Designing a nanobody against a DUF4258 domain-containing protein

The target, a DUF4258 domain-containing protein from Cyanophyceae: MTQHLSDYQNRSIRLSKERLAHILEHPEMVELASQIAKVLQEPQVVRQSSSDRRVQLYYCYYEQSMVGAKWLCVVVKHLPDDALIITAYLTDKIKQGVDLWQNQ

The starting nanobody, numbered sequentially along the chain: QVQLVESGGGSVQAGGSLRLSCAASGKLYDDFTVGWFRQAPGKEREGVAALDVDDGRTYYADSVKGRFTVSLDNAKNTVYLQMNSLKPEDTALYYCAAFSIPMLPGLLAEDADYWGQGTQVTVSA

Predicted structure:
């Protein structure tokens, strides 16, 4: 069953079972899958992809993940009548792009 | 707009090596991922290796890990797949693909924005 999550601008974001299963193929994401909703609702940084303006990257920093201090990135594609999570992953750096949001 | 052209395929005996090239005409944005896929006769196209242009992360399918290496030459706008210790099971049509989204856990062909036409790799026993 597809989940519907809210982001920081109260947009509805879909997370399908198929996309969640792919996210969980990485062992380090198993413990952090519950945090996807928080990253969407309270991101520290949101960036727009420079290669596809429909894609936005939501970031929160986690000091003590399974693999150390990392950014949790949730990748969302925004369409005219829909928004969906493409993937989520841990990374050492925020990707370049246009800043849409920063929270202290 | 990106156009991808693969080259470097051919026939080789088991244990041999080949290097595939994926030349991009057009700008590879630094938030692209470039991946290699392969399709053997009668099988689904499968992800082999990928490189995130921005952060340099790489991913490999378990069946090729330790034998294949993906790399980028920014000056030539070209991604390489070095294939060592080739096995008959590696025989397939190899495709280069580019993704305008960050690297996914596991390579999903449905997310690719651009595809090359493919280059044949044949590994004899």
């Amino acid at each position: 069953m597809t989940q519907h999550l809210s982001d920081y601008q109260n947009r509805s974001i879909r997370l399908s079972k198929e996309r969640l299963a792919h996210i969980l193929e990485h062992p380090e994401m198993v413990e952090l899958a519950s945090q996807i909703a928080k990253v969407l609702q309270e991101p520290q940084v949101v960036r727009q992809s420079s290669s596809d303006r429909r894609v936005q990257l939501y970031y929160c920093y986690y000091e003590q993940s399974m693999v150390g201090a990392k950014w949790l990135c949730v990748v969302v594609k925004h369409l005219p009548d829909d928004a969906l999570i493409i993937t989520a992953y841990l990374t050492d750096k925020i990707k370049q792009g246009v800043d849409l949001w920063q929270n202290q | 707009q990106v156009q991808l052209v693969e080259s470097g395929g051919g026939s080789v005996q088991a244990g041999g090596s080949l290097r595939l090239s994926c030349a991009a005409s057009g700008k590879l944005y630094d938030d692209f991922t470039v991946g290699w896929f392969r399709q053997a006769p009668g099988k689904e196209r499968e992800g082999v290796a990928a490189l995130d242009v921005d952060d340099g992360r790489t991913y490999y399918a378990d069946s090729v890990k330790g034998r294949f290496t993906v790399s980028l030459d920014n000056a030539k706008n070209t991604v390489y797949l070095q294939m060592n210790s080739l096995k008959p099971e590696d025989t397939a049509l190899y495709y280069c693909a580019a993704f305008s989204i960050p690297m996914l856990p596991g390579l999903l062909a449905e997310d690719a924005d651009y595809w090359g036409q493919g280059t044949q790799v044949t590994v004899s026993a």

All structures and effects described here come from computational prediction, and nothing was measured.

1. What does leucine in place of Pro105 do to the binder's CDR3? The starting design, which is the current lead, has no reliable position on the target, so the proline has no known partners. The mutation is predicted to be neutral. Leucine frees the backbone from proline's ring, but the binding mode stays uncertain.

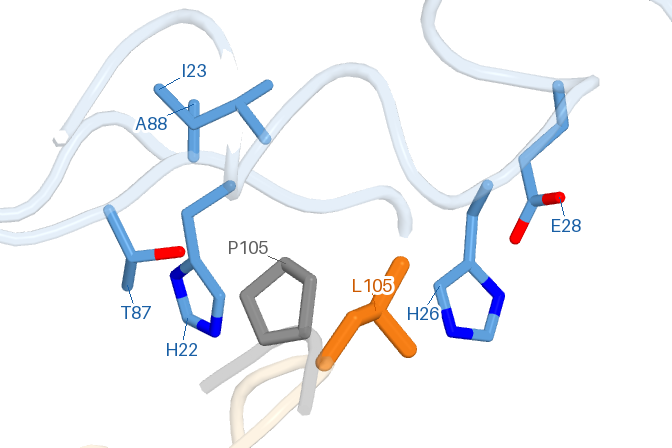
Leucine in place of Pro105 near target His22, Ile23 and His26, with the old side chain gray, the new one orange and target residues blue. Throughout, dashed lines are the polar contacts of just the one model drawn; the description keeps to bonds found in a majority of the models.

2. What about isoleucine in place of Leu104, a CDR3 neighbor also without assignable contacts? Predicted affinity is essentially unchanged. Moving the branch of this hydrophobic side chain leaves the nanobody's placement unresolved.

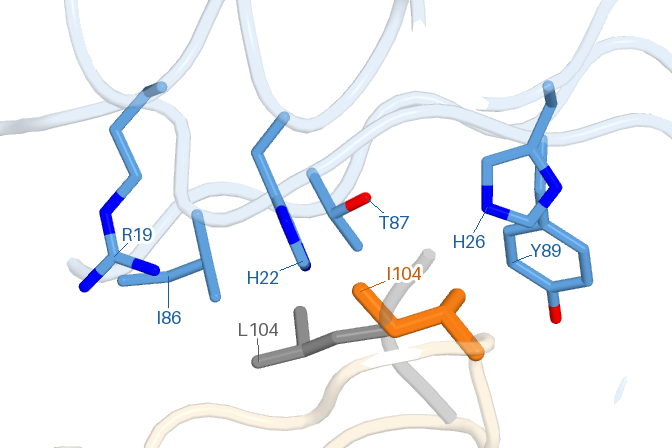
Isoleucine in place of Leu104, with target His22, Ile86 and Thr87.

3. How does the binder fare with tryptophan in place of Phe32, asparagine in place of Asp54 and glycine in place of Asp111? These lie in CDR1, CDR2 and CDR3, respectively, with no established partners. The combination is predicted to be deleterious. It enlarges a ring and removes negative charges, but no trustworthy complex emerges to show which matters.

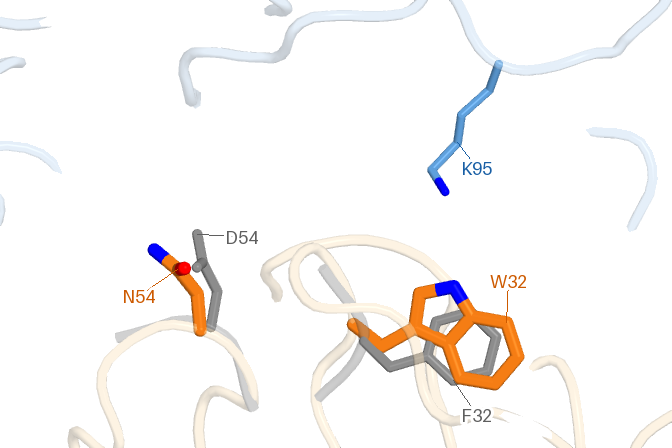
Tryptophan in place of Phe32 and asparagine in place of Asp54 near target Lys95, with the old binder laid onto the new pose.

4. What follows from aspartate in place of Ser100, glutamate in place of Gly106 and isoleucine in place of Leu108, all in the still unplaced CDR3? The result is a predicted loss. The loop is more acidic, but docking remains too uncertain for contacts to explain the result.

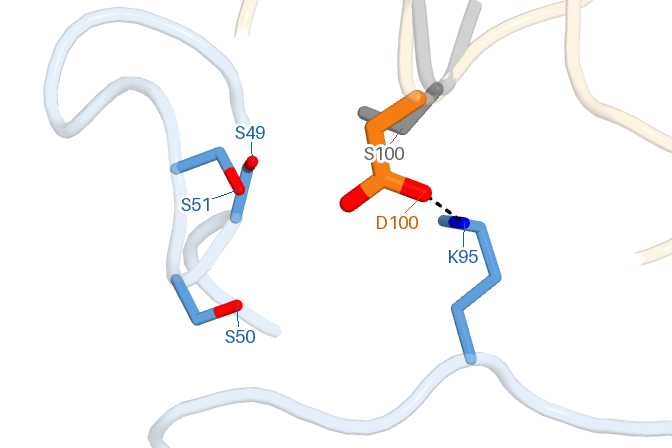
Aspartate in place of Ser100 near target Ser49, Ser50 and Ser51, with the old binder laid onto the new pose.

5. What happens with phenylalanine in place of Asp31 in CDR1 and lysine in place of Pro105? Neither original residue has dependable contacts. This pair comes out behind in the prediction, again without a credible binding mode to suggest why.

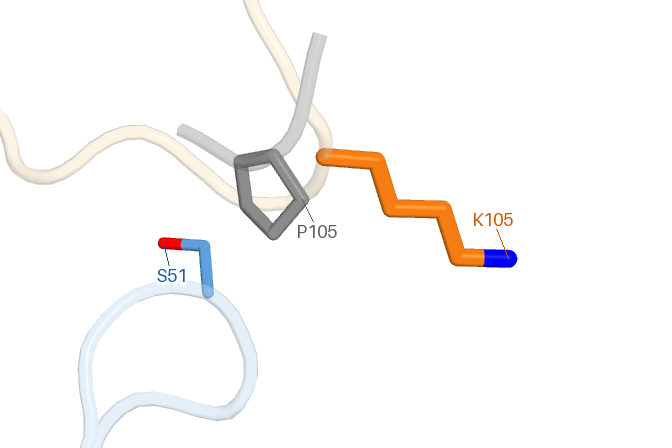
Lysine in place of Pro105 and target Ser51, with the old binder laid onto the new pose.

6. How about proline in place of Asp31, with asparagine in place of Arg57 in CDR2? Their partners are likewise unknown. Predicted affinity falls. The placement is still unsettled, and neither mutation can be blamed individually, so the starting design remains the current lead.

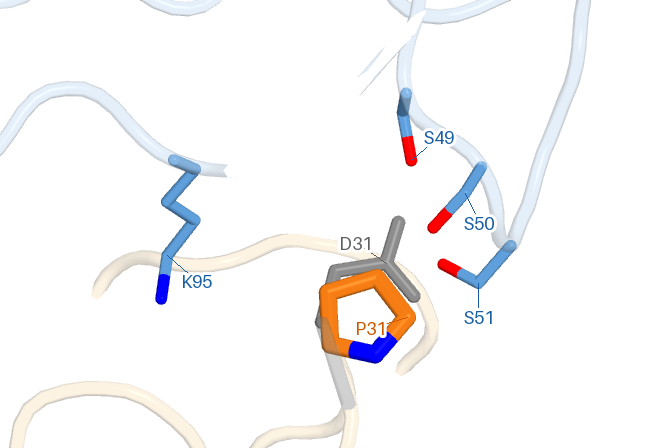
Proline in place of Asp31, with target Ser49, Ser50, Ser51 and Lys95.

7. What is the effect of valine in place of Met103, another CDR3 residue with no defined contacts? It brings a large predicted gain and becomes the current lead. The nanobody now docks convincingly, with Val103 resting against target Ile86 and hydrogen bonding through its backbone to target Thr87. Valine is compact and favors an extended backbone, which may help the loop settle along this target strand.

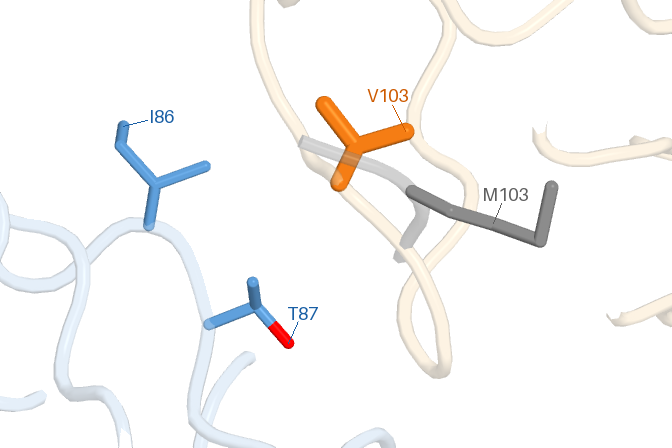
Valine in place of Met103, beside target Ile86 and Thr87.

8. What comes of glycine in place of Asp54 and valine in place of Pro105? In the current lead, the aspartate forms salt bridges with target Lys93 and Lys95, and the proline lies against target Ile23 and His26. The pair is predicted to be strongly deleterious. The well-defined binding mode disappears, perhaps through lost charge pairing, a looser CDR3 or both.

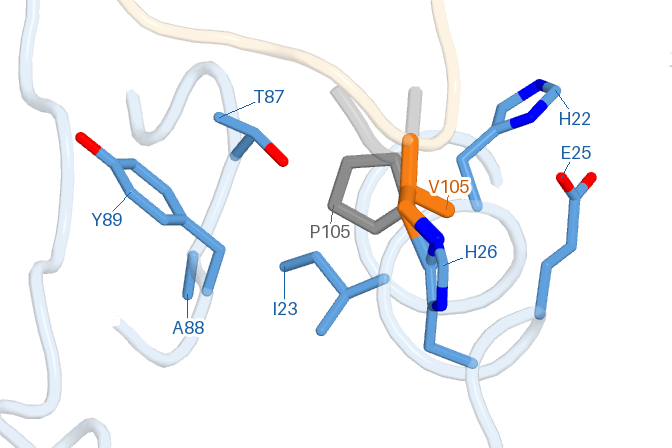
Valine in place of Pro105, with target His22, Ile23 and His26.

9. What do leucine in place of Gly106 and phenylalanine in place of Leu108 do? The glycine only grazes target His22 and Thr87, while Leu108 meets Glu18, Arg19 and His22 on the target's helix. Predicted affinity rises, and both mutations join the current lead. Leu106 nestles against target Arg19, His22 and Ile23, and Phe108 keeps its predecessor's partners. Fuller coverage of the helix probably outweighs the loss of binder Leu104's backbone hydrogen bond to target Thr87, though this round cannot separate the mutations.

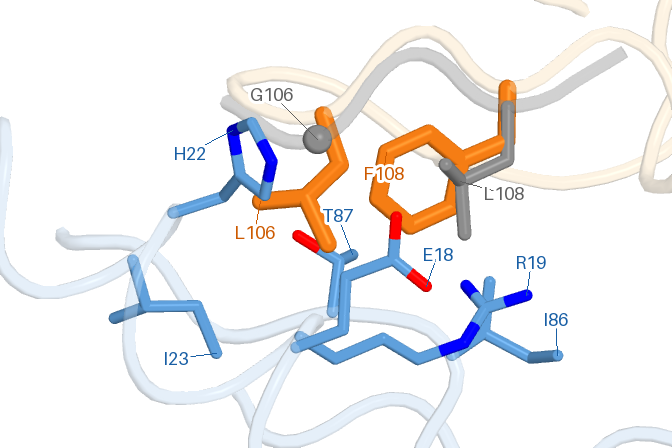
Leucine in place of Gly106 and phenylalanine in place of Leu108, against target Glu18, Arg19, His22 and Ile23.

10. How does threonine in place of Ile101 compare? This CDR3 isoleucine touches target Asp52, Val55 and Ile86. The swap is predicted to be neutral and is not adopted in this round. Threonine retains only Val55, but binder Asp31 and Ser100 make new contacts with target Ser51, which may compensate.

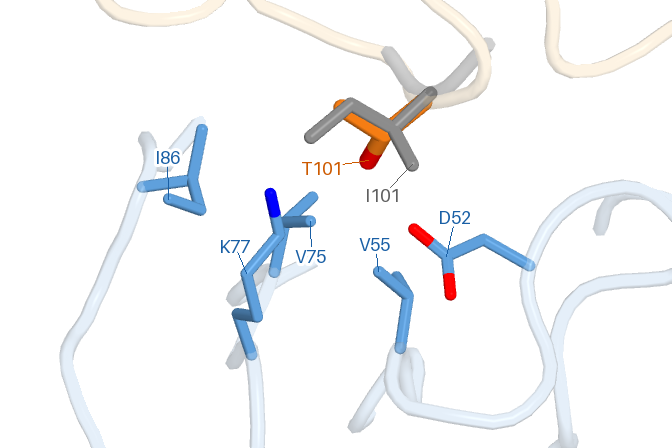
Threonine in place of Ile101, with target Asp52, Val55 and Ile86.

11. What does serine in place of Arg57 mean for CDR2, where the arginine leans on target Tyr89? The design comes out far behind in the prediction. Serine makes no lasting contact with the target, and binder Asp55 loses its salt bridge to target Lys95. The long arginine likely both covers the tyrosine ring and helps position the acidic loop.

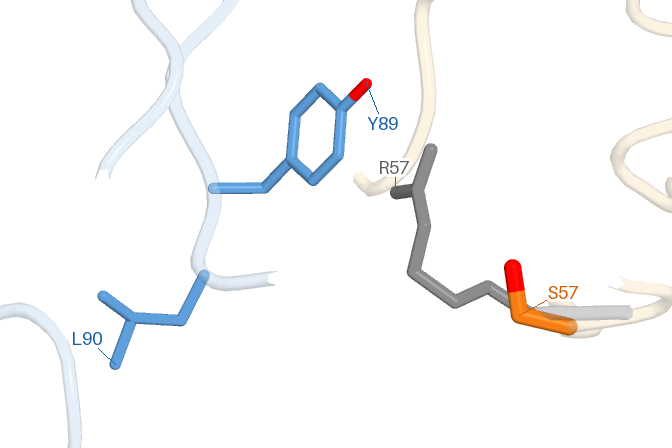
Serine in place of Arg57, near target Tyr89 and Leu90.

12. What about glycine in place of Ser100, which only brushes target Ser49, Ser51 and Asp52? Predicted affinity falls. Glycine keeps the same faint contacts, while binder Val103 slips off target Ile86. These changes explain little, but glycine may make the base of CDR3 too flexible.

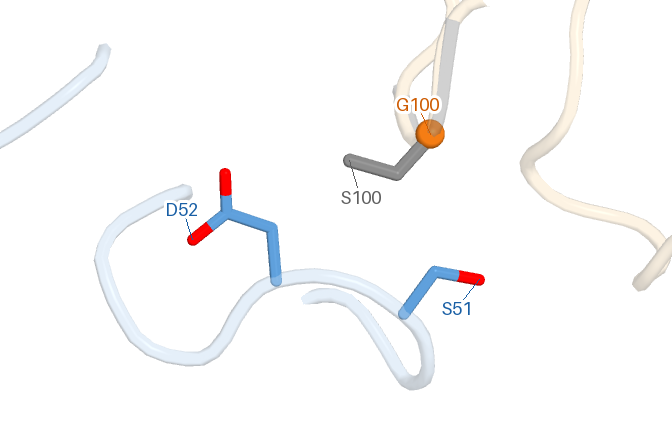
Glycine in place of Ser100, near target Ser51 and Asp52.

13. How do threonine in place of Asp31, lysine in place of Ser100 and threonine in place of Ile101 act together? Asp31 hydrogen bonds to target Ser49 and the backbone of Ser50, Ser100 skims the same loop, and Ile101 touches target Asp52, Val55 and Ile86. The trio is predicted to be beneficial and becomes the current lead. Thr31 hydrogen bonds to target Ser49 and Ser51 and touches Lys95. Lys100 makes a backbone hydrogen bond to target Ser51 and lies against the oppositely charged Asp52, though near target Arg54. Binder Asp30 gains a hydrogen bond to the backbone of target Gln96. Thr101 keeps only target Val55 and was neutral alone, so a better fit to the polar loop at binder positions 31 and 100 is the likelier cause.

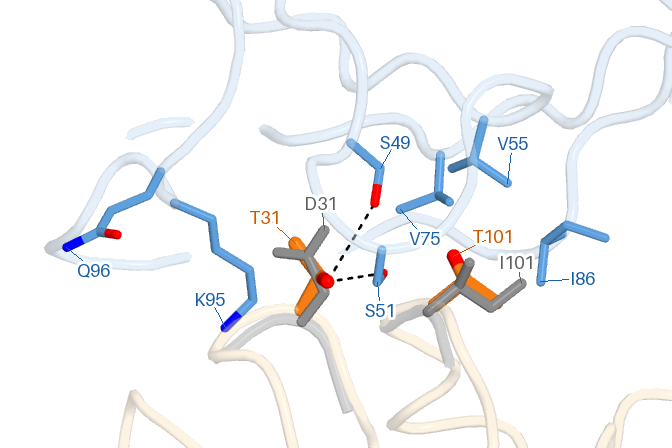
Threonine in place of both Asp31 and Ile101, with target Ser49, Ser51, Val55 and Lys95.

14. What results from leucine in place of Phe32, whose ring sits against target Ser51? There is a predicted loss. Leucine still reaches Ser51, but binder Tyr29 loses that contact, and binder Asp30 loses its hydrogen bonds to target Lys95 and Gln96. The phenyl ring may brace CDR1 so that its neighbors line up.

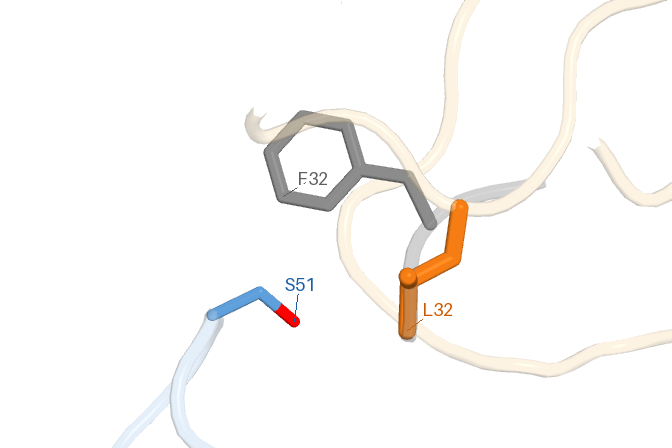
Leucine in place of Phe32, beside target Ser51.

15. What happens with leucine in place of Tyr29 and tyrosine in place of Lys100? Tyr29, in CDR1, covers target Ser50 and Ser51, while Lys100 engages target Ser51 and Asp52. Predicted affinity falls sharply. Leu29 has no consistent partner, and Tyr100 touches Ser51 without the hydrogen bond or the Asp52 contact. Either mutation could be loosening the hold on this loop.

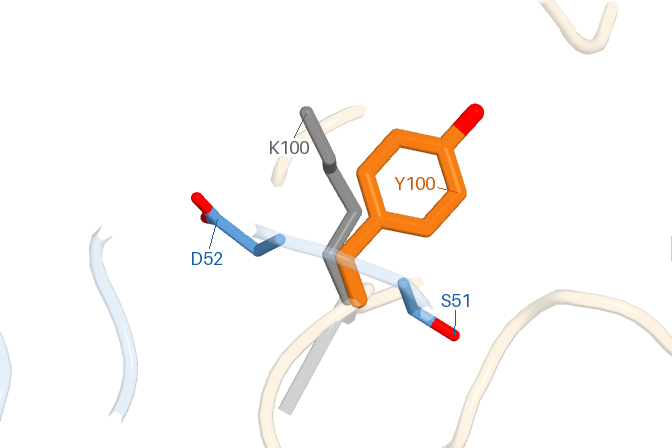
Tyrosine in place of Lys100, with target Ser51 and Asp52.

16. How does the binder respond to tyrosine in place of Phe32, glutamine in place of Asp54 and tryptophan in place of Arg57? The originals touch target Ser51, pair with target Lys93 and lean on target Tyr89, respectively. The set is predicted to be strongly deleterious. Tyr32 hydrogen bonds to target Ser49, both it and Gln54 bond to the backbone of target Gln96, and Trp57 stays on Tyr89. However, the Lys93 salt bridge and binder Asp30's hydrogen bonds vanish, so the new contacts may be displacing more valuable ones.

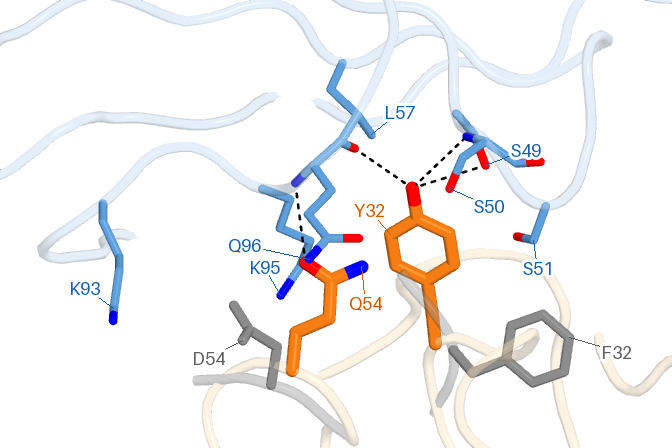
Tyrosine in place of Phe32 and glutamine in place of Asp54, with target Ser49, Ser51, Lys93 and Gln96.

17. What if three starting residues return, with aspartate in place of Thr31, isoleucine in place of Thr101 and glycine in place of Leu106? Thr31 meets target Ser49, Ser51 and Lys95, Thr101 meets target Val55, and Leu106 lies on the helix. A large predicted loss follows. Asp31 still bonds to both serines and Ile101 regains target Asp52 and Ile86, but Gly106 merely grazes target Thr87. The uncovered helix is a plausible cause, though this round does not isolate it.

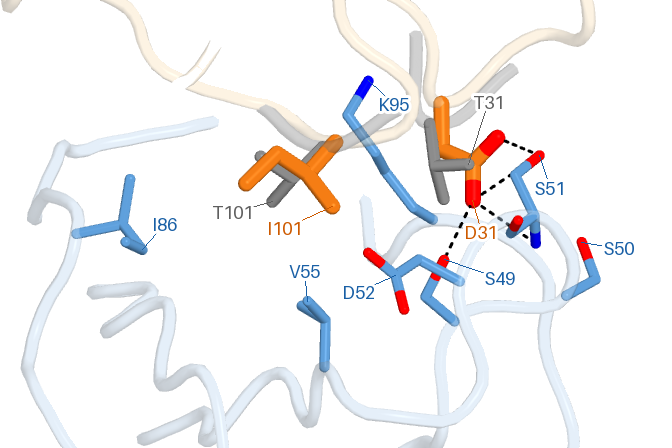
Aspartate in place of Thr31 and isoleucine in place of Thr101, with target Ser49, Ser51, Val55 and Ile86.

18. What does serine in place of Leu106 do on its own, where leucine fits against target Arg19, His22 and Ile23? It comes out far behind in the prediction. Serine hardly reaches these residues, and renewed contacts between CDR3 and target Ile86 and Thr87 do not make up the difference. Together with the glycine variants, this suggests that the helix needs a substantial hydrophobic partner here.

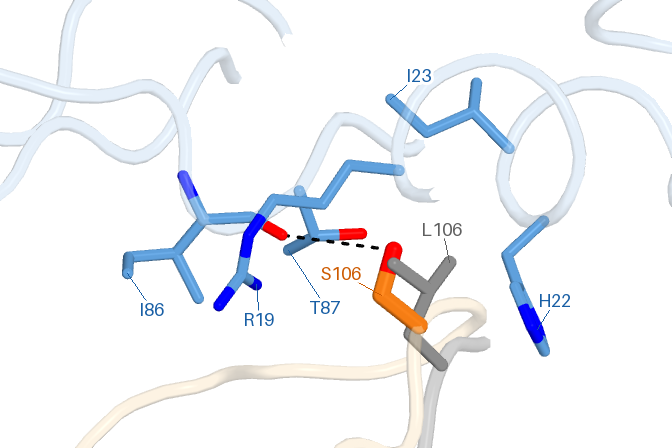
Serine in place of Leu106, facing target Arg19, His22 and Ile23.

19. How about aspartate in place of Thr31 and asparagine in place of Lys100? The threonine bonds to target Ser49 and Ser51 and touches Lys95, and the lysine engages target Ser51 and Asp52. Predicted affinity falls. Asp31 adds hydrogen bonds to the target loop's backbone but leaves Lys95, and Asn100 touches only Ser51. Those lost contacts may outweigh the extra bonds, with the share of each mutation unknown.

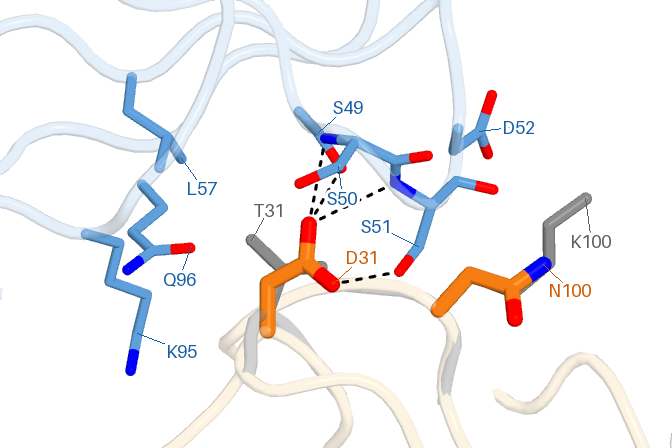
Aspartate in place of Thr31 and asparagine in place of Lys100, with target Ser51, Asp52 and Lys95.

The best design is the one from round 13, which carries Thr31, Lys100, Thr101, Val103, Leu106 and Phe108 and is predicted to bind far better than the start: QVQLVESGGGSVQAGGSLRLSCAASGKLYDTFTVGWFRQAPGKEREGVAALDVDDGRTYYADSVKGRFTVSLDNAKNTVYLQMNSLKPEDTALYYCAAFKTPVLPLLFAEDADYWGQGTQVTVSA

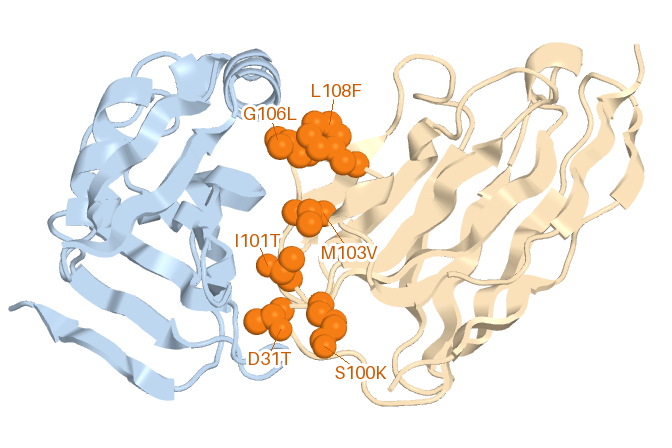
The final complex, with the target pale blue, the binder pale orange and side chains that differ from the start as orange spheres.

For this target, the predictions favor a largely hydrophobic CDR3 spanning the strands and the helix. Compact Val103 sets its backbone against target Thr87, and Pro102 rests on target Leu57, Val75 and Tyr89. Leu106 and Phe108 cover the helix around target Arg19 and His22, with Pro105 nearby on target His26. Binder position 101 accepts isoleucine or threonine.

Around this core, the predictions favor acidic groups facing the target's basic residues. Binder Asp52, Asp54 and Asp55 pair with the Lys93 and Lys95 patch, and binder Glu110 and Asp111 pair with Arg19, although none was tested alone. The long binder Arg57 covers target Tyr89. The target loop from Ser49 to Asp52 is best met by aromatic Tyr29 and Phe32 together with polar Thr31 and Lys100.

The predictions argue against small side chains at binder positions 57 and 106, glycine at 100, leucine at 32 and methionine at 103. Every combination that removed Asp54 also fared worse, and extra hydrogen bonds offered no rescue when established contacts were lost.